# Shaping a minibinder for an Enterococcus thioredoxin domain-containing protein

The target is a thioredoxin domain-containing protein from Enterococcus: MEKLSMVQESLSNEANNVVFISSETCSICHVDEPKVRKLAKEASIPFHHLDILHEPELAGFFEVLTVPAVLVYHDGKEIARQARFIDFTTLNELLQQLPKDSETTDYQTLFGEQ

The starting minibinder is: MFKEIFLELGPKKAAEYFEEAYYNGDNSDFKKYLKEKGITGAYARIFFADFKEELKKKYSVDEAYEIYNFAIKVANQ

Every structure here is computed, and every outcome comes from comparing predicted interfaces rather than from measurement.

## Helix 4 and its neighbours

The first candidate is R45M/Y65D. Binder Arg45, on helix 4, hydrogen-bonds to the backbone of target Ile79 and touches Leu94. Binder Tyr65, on helix 5, rests against target Glu78, Ala80 and Arg81, hydrogen-bonding to the first two. Is this variant predicted to bind more tightly than the starting design, our initial reference? No, far less tightly, and it has no reliable pose. Losing the hydrogen bonds or the aromatic ring could be responsible.

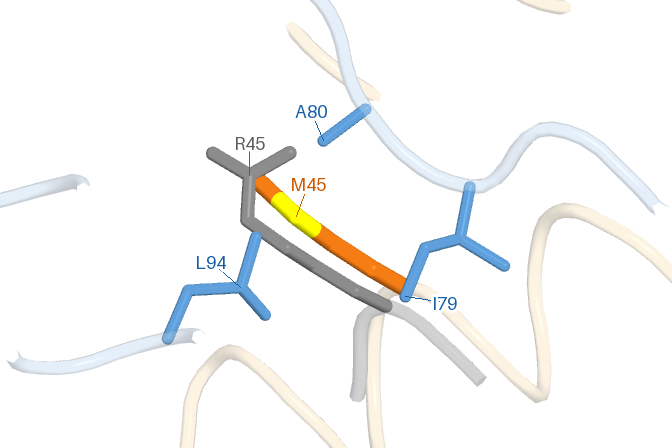
R45M beside target Ile79, Ala80 and Leu94, with the old side chain gray, the new one orange and the target blue. The close-ups each come from a single predicted structure, whose polar contacts are dashed; only those that persist from model to model count as bonds in the text.

Binder Ile46 nestles against target His74 and Pro99, while binder Lys56 forms a salt bridge with target Glu63. Does I46L/K56Y still hold on as well? No, it is predicted to hold on less well. Its placement is uncertain, but leucine's different branching or the missing charge may matter.

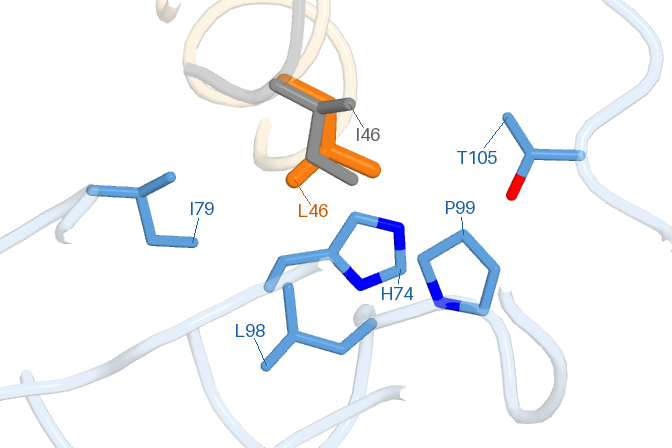
I46L among target His74, Leu98 and Pro99.

K37N/I46Y/D50Q replaces that same isoleucine, along with Lys37, which grazes target Leu110 and Phe111, and Asp50, which pairs with target Lys77. Should it go into affinity maturation? No; it seems to undermine predicted binding severely. No convincing pose emerges. Tyrosine may be too bulky, and neutral glutamine cannot keep the salt bridge.

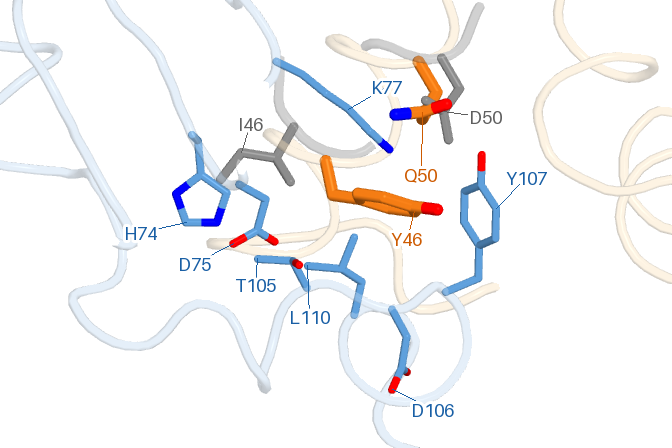
I46Y/D50Q overlaid on the reference pose, near target His74, Lys77 and Tyr107.

Binder Tyr43 and Ile46 both lean on target Pro99. How is predicted binding affected by Y43S/I46D? Very negatively. The binder finds no dependable position, plausibly because small polar side chains make poor partners for proline's nonpolar ring.

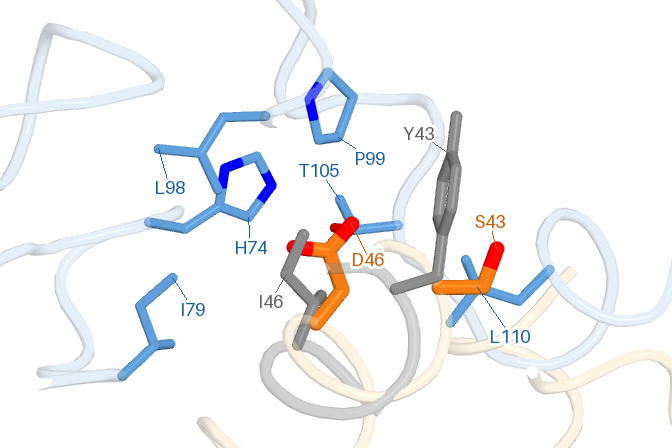
Y43S/I46D overlaid on the reference pose, near target His74 and Pro99.

## Facing the target's helix and strand

A42I/Y65F alters the helix 5 tyrosine along with Ala42, which touches target Gln97 and Leu98 and makes a backbone hydrogen bond to Gln97. Does it improve predicted binding? Yes, and it becomes the reference. Ile42 and Phe65 keep their neighbours but shed the hydrogen bonds, and Arg45 leaves target Leu94. Nonpolar packing may matter more at these two sites, though neither change can be credited alone.

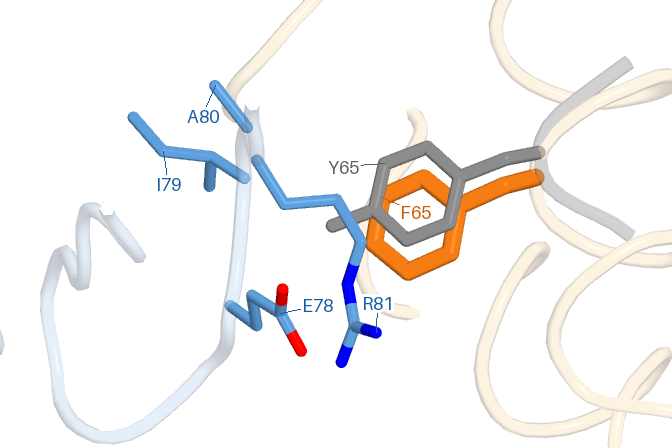
Y65F against target Glu78, Ala80 and Arg81.

I42A/R45Y restores alanine beside target Gln97 and Leu98 and replaces the arginine bonded to target Ile79. Is it expected to bind more tightly than the new reference? No, less tightly. With no trustworthy pose, reduced packing and a lost backbone bond are only possible explanations.

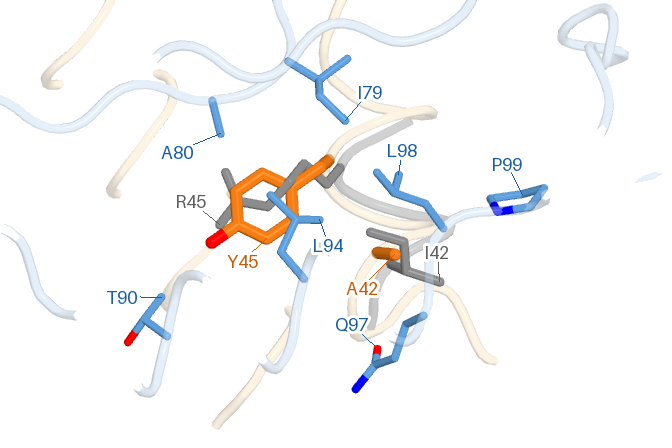
I42A/R45Y near target Ile79, Leu94, Gln97 and Leu98.

## Around the target's C-terminal end

Binder Phe47 sits against target Phe111, which binder Lys3 also brushes, and binder Val61 meets target Glu63. Does K3L/F47M/V61A hold on as well as before? No, its modelled grip is weaker. Met47 contacts target Tyr107 instead, adding a backbone hydrogen bond, and Ala61 still reaches Glu63. The slimmer side chains may simply cover less surface.

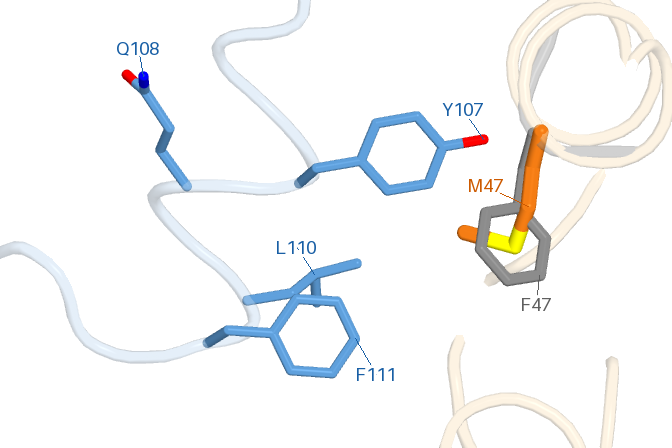
F47M beside target Tyr107 and Phe111.

Binder Pro11 lies in a loop with no lasting target contact, while Lys52, on helix 4, hydrogen-bonds to the backbone of target Glu78. Should P11L/K52L go into affinity maturation? Yes; it seems to boost predicted binding greatly, and both changes join the reference. Leu11 only skims target Gln108 and Glu113, and Leu52 hardly reaches Glu78, so their contacts explain little. Binder Lys56 switches its salt bridge from target Glu63 to Glu78, which may contribute.

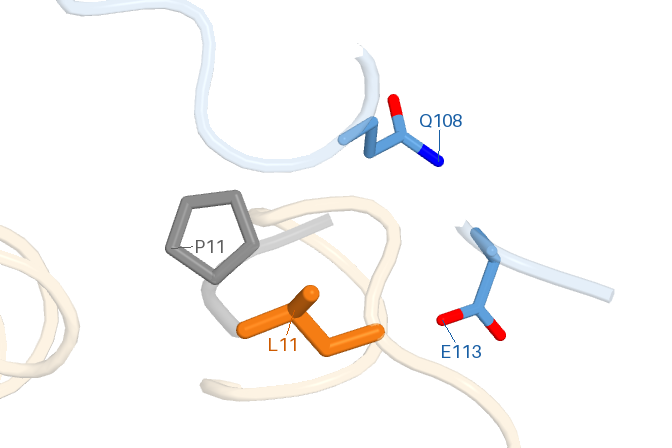
P11L near target Gln108 and Glu113, with the earlier binder overlaid on the new pose.

## The Ile79 strand and its surroundings

Binder Arg45 and Tyr68 each press against target Ile79 and hydrogen-bond to its backbone. How does R45Q/Y68V affect predicted binding? Negatively. Gln45 touches target Ile79 and Leu94 without that bond, and Val68 loses steady contact. Reaching this backbone probably takes long side chains that donate hydrogen bonds.

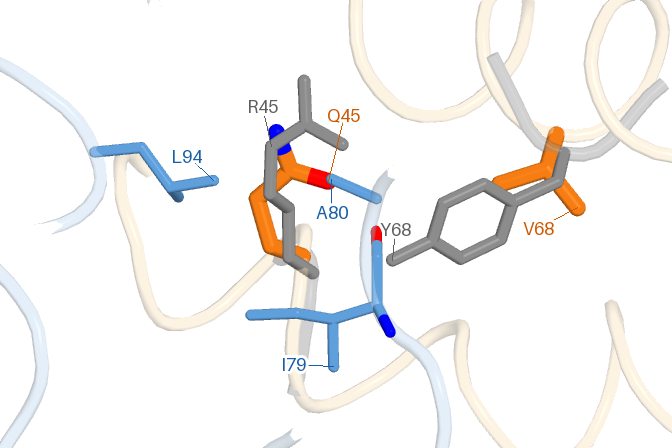
R45Q/Y68V around target Ile79, Ala80 and Leu94.

D50V/V61R replaces the aspartate paired with target Lys77 and the valine beside target Glu63. Is it an improvement? No, a large predicted regression. Val50 touches target Lys77 and Tyr107 but cannot form a salt bridge, and Arg61 brings positive charge close to target Arg81. Both could hurt, as could the reduced packing by binder Phe65 and Tyr68.

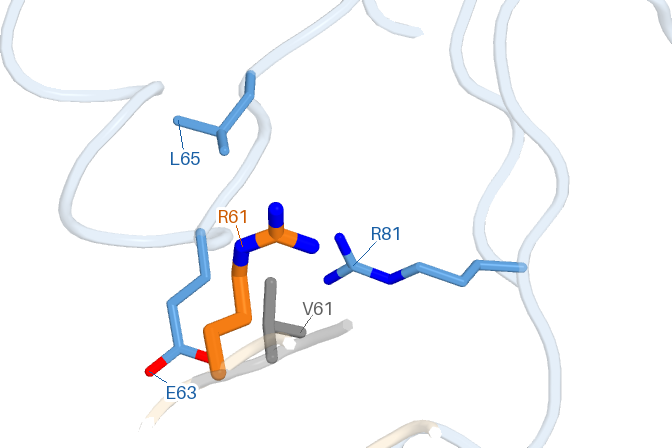
V61R near target Glu63 and Arg81.

In Y33D/I39V/R45V, only Arg45 starts with a steady partner, target Ile79. Is this candidate predicted to bind more tightly than the reference? No, far less tightly. The pose shifts, bringing binder Val39 and Phe47 against target Leu110. Val45 still touches Ile79 but cannot hydrogen-bond through its side chain, a likely part of the loss.

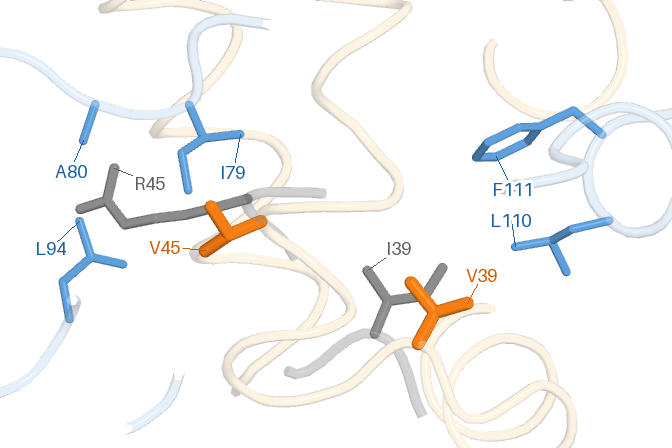
I39V/R45V with target Ile79, Leu110 and Phe111.

Binder Phe47 now rests on target Tyr107, and binder Val61 remains beside target Glu63. Does F47D/V61E hold on just as well? No, the predicted hold is much weaker. The binder shifts and Asp47 loses steady contact. Glu61 gains a salt bridge to target Arg81 but approaches the acidic Glu63 and Glu78, so repulsion and lost aromatic packing may outweigh the new pairing.

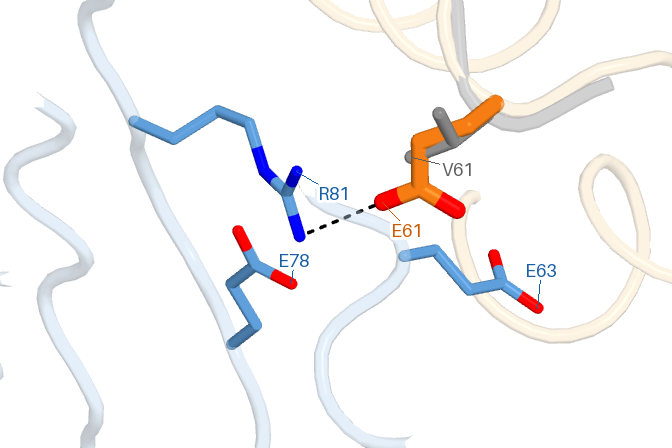
V61E among target Glu63, Glu78 and Arg81.

I42P/R45Y revisits the isoleucine against target Gln97 and Leu98 and the arginine bonded to target Ile79. Does it belong in affinity maturation? No; it seems to weaken predicted binding. Pro42 keeps the same neighbours, and Tyr45 spreads over target Ile79, Ala80 and Leu94 without the hydrogen bond. Broader packing may not replace that bond, though proline could also disturb the helix.

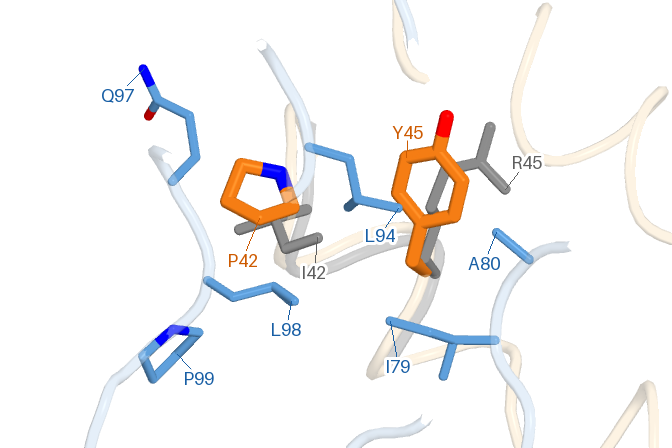
I42P/R45Y against target Ile79, Leu94, Gln97 and Leu98.

## The binder's aromatic side chains

I39G/F47E changes a loop isoleucine with no steady partner and the ring lying on target Tyr107. How is predicted binding affected? Very negatively. Neither new residue makes lasting contact, and binder Tyr68 lets go of target Ile79. As with aspartate, an acid at position 47 looks like a poor substitute for a ring facing nonpolar surface.

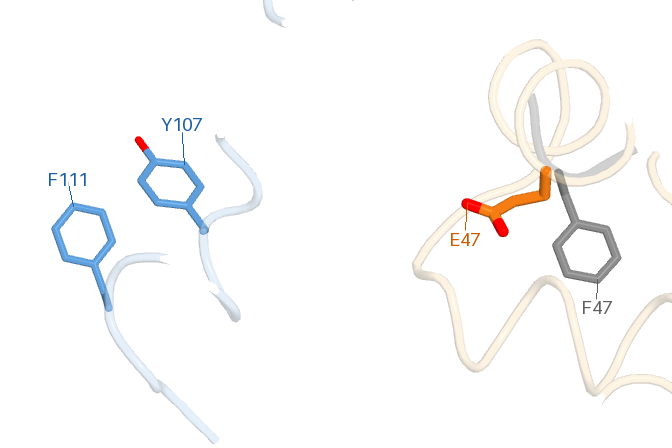
F47E near target Tyr107 and Phe111.

Binder Tyr43 now only brushes target Pro99, whereas binder Tyr68 bonds to the backbone of target Ile79. Does Y43K/Y68H represent an improvement? No, a steep regression in computed binding. Neither replacement engages the target steadily, although binder Arg45 picks up target Ala80. Histidine, like valine earlier, may be too short to do Tyr68's job.

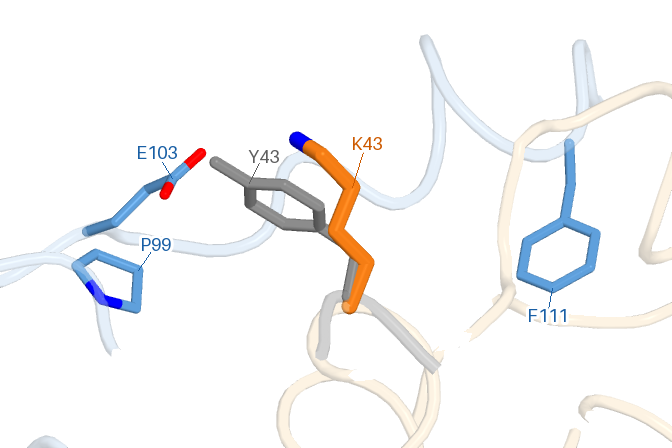
Y43K near target Pro99, Glu103 and Phe111.

L11P/F65Y undoes two earlier changes: the leucine skimming target Gln108 and Glu113, and the phenylalanine on target Glu78, Ala80 and Arg81. Is it expected to bind more tightly? No, less tightly. Tyr65 regains its hydrogen bonds, and binder Lys56 again pairs with target Glu63. Such polar contacts may not repay the cost of shedding water, but the loop proline could equally be responsible.

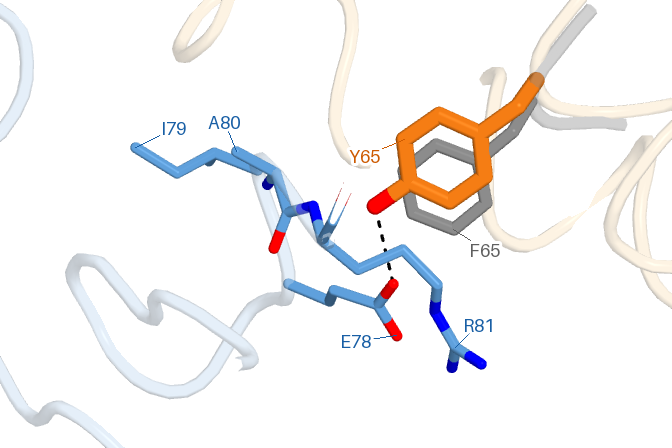
F65Y against target Glu78, Ala80 and Arg81.

## Near the target's charged residues

Binder Ala49 tucks against target Lys77, and binder Val61 against target Glu63. Does A49E/V61D still hold on as well? No, it is predicted to hold on far less well, with no settled pose. Glutamate may not fit alanine's space despite the nearby lysine, and Asp61 may repel Glu63.

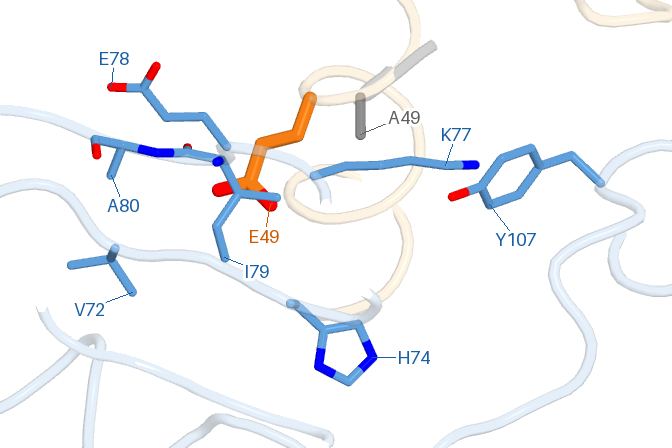
A49E overlaid on the reference pose, near target His74, Lys77 and Glu78.

L11R/K13E/N24S alters the leucine skimming target Gln108 and Glu113, plus two helix 2 residues: Lys13, which grazes target Gln114, and Asn24, which has no steady contact. Should it go into affinity maturation? Yes; it seems to boost predicted binding and becomes the reference. Binder Arg11 and Phe47 now both lie against target Glu113, while Ser24 stays unengaged. Arginine may suit that acidic neighbour, though no salt bridge appears and binder Glu13 puts a like charge nearby. The contacts don't settle which change helps.

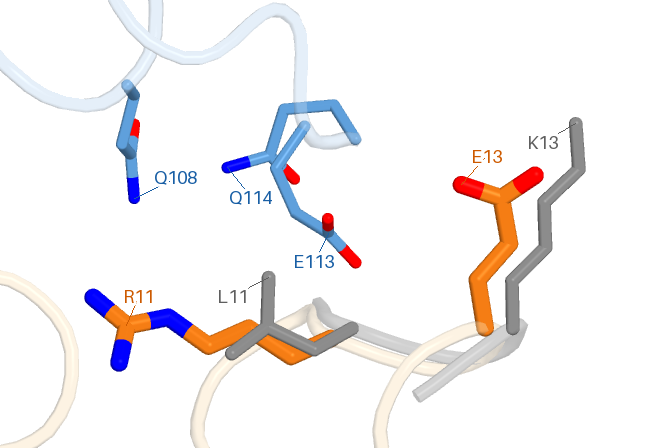
L11R/K13E near target Gln108, Glu113 and Gln114.

## The whole interface

That last candidate is the best overall, with predicted binding far better than the start. It carries P11R/K13E/N24S/A42I/K52L/Y65F: MFKEIFLELGRKEAAEYFEEAYYSGDNSDFKKYLKEKGITGIYARIFFADFLEELKKKYSVDEAFEIYNFAIKVANQ

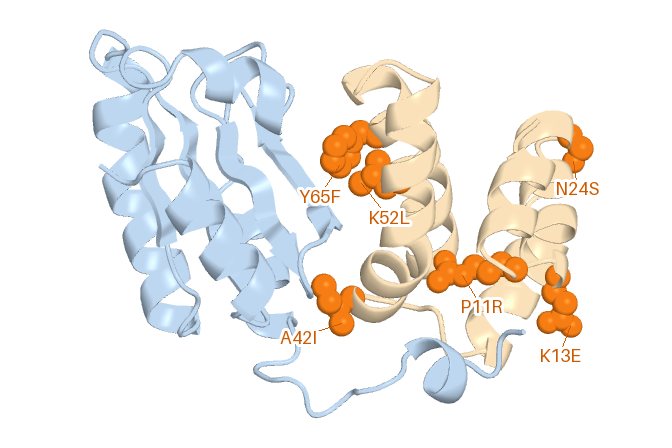
The final complex, with the target pale blue, the binder pale orange and the changed side chains as orange spheres.

The predictions favor a binder that grips the target's strand from helices 4 and 5. Binder Arg45 and Tyr68 supply long hydrogen-bond donors to the backbone of target Ile79, while small Ala49 and acidic Asp50 meet target Lys77. Every candidate replacing one of these fares worse, though always alongside other changes.

Around that core, they favor nonpolar packing: binder Ile42 on target Gln97 and Leu98, Ile46 on target His74 and Pro99, Phe65 across target Glu78, Ala80 and Arg81, and the rings of Tyr43 and Phe47 against the target helix bearing Tyr107 and Phe111. Leucine at binder position 52, and leucine or arginine at 11, accompany predicted gains.

The predictions argue against acids at binder positions 46, 47 and 65, and against either charge at 61, where neutral valine sits near both acidic and basic target residues. Above all, they favor keeping the hydrogen bonds to the target's Ile79 backbone, even when a replacement offers more packing.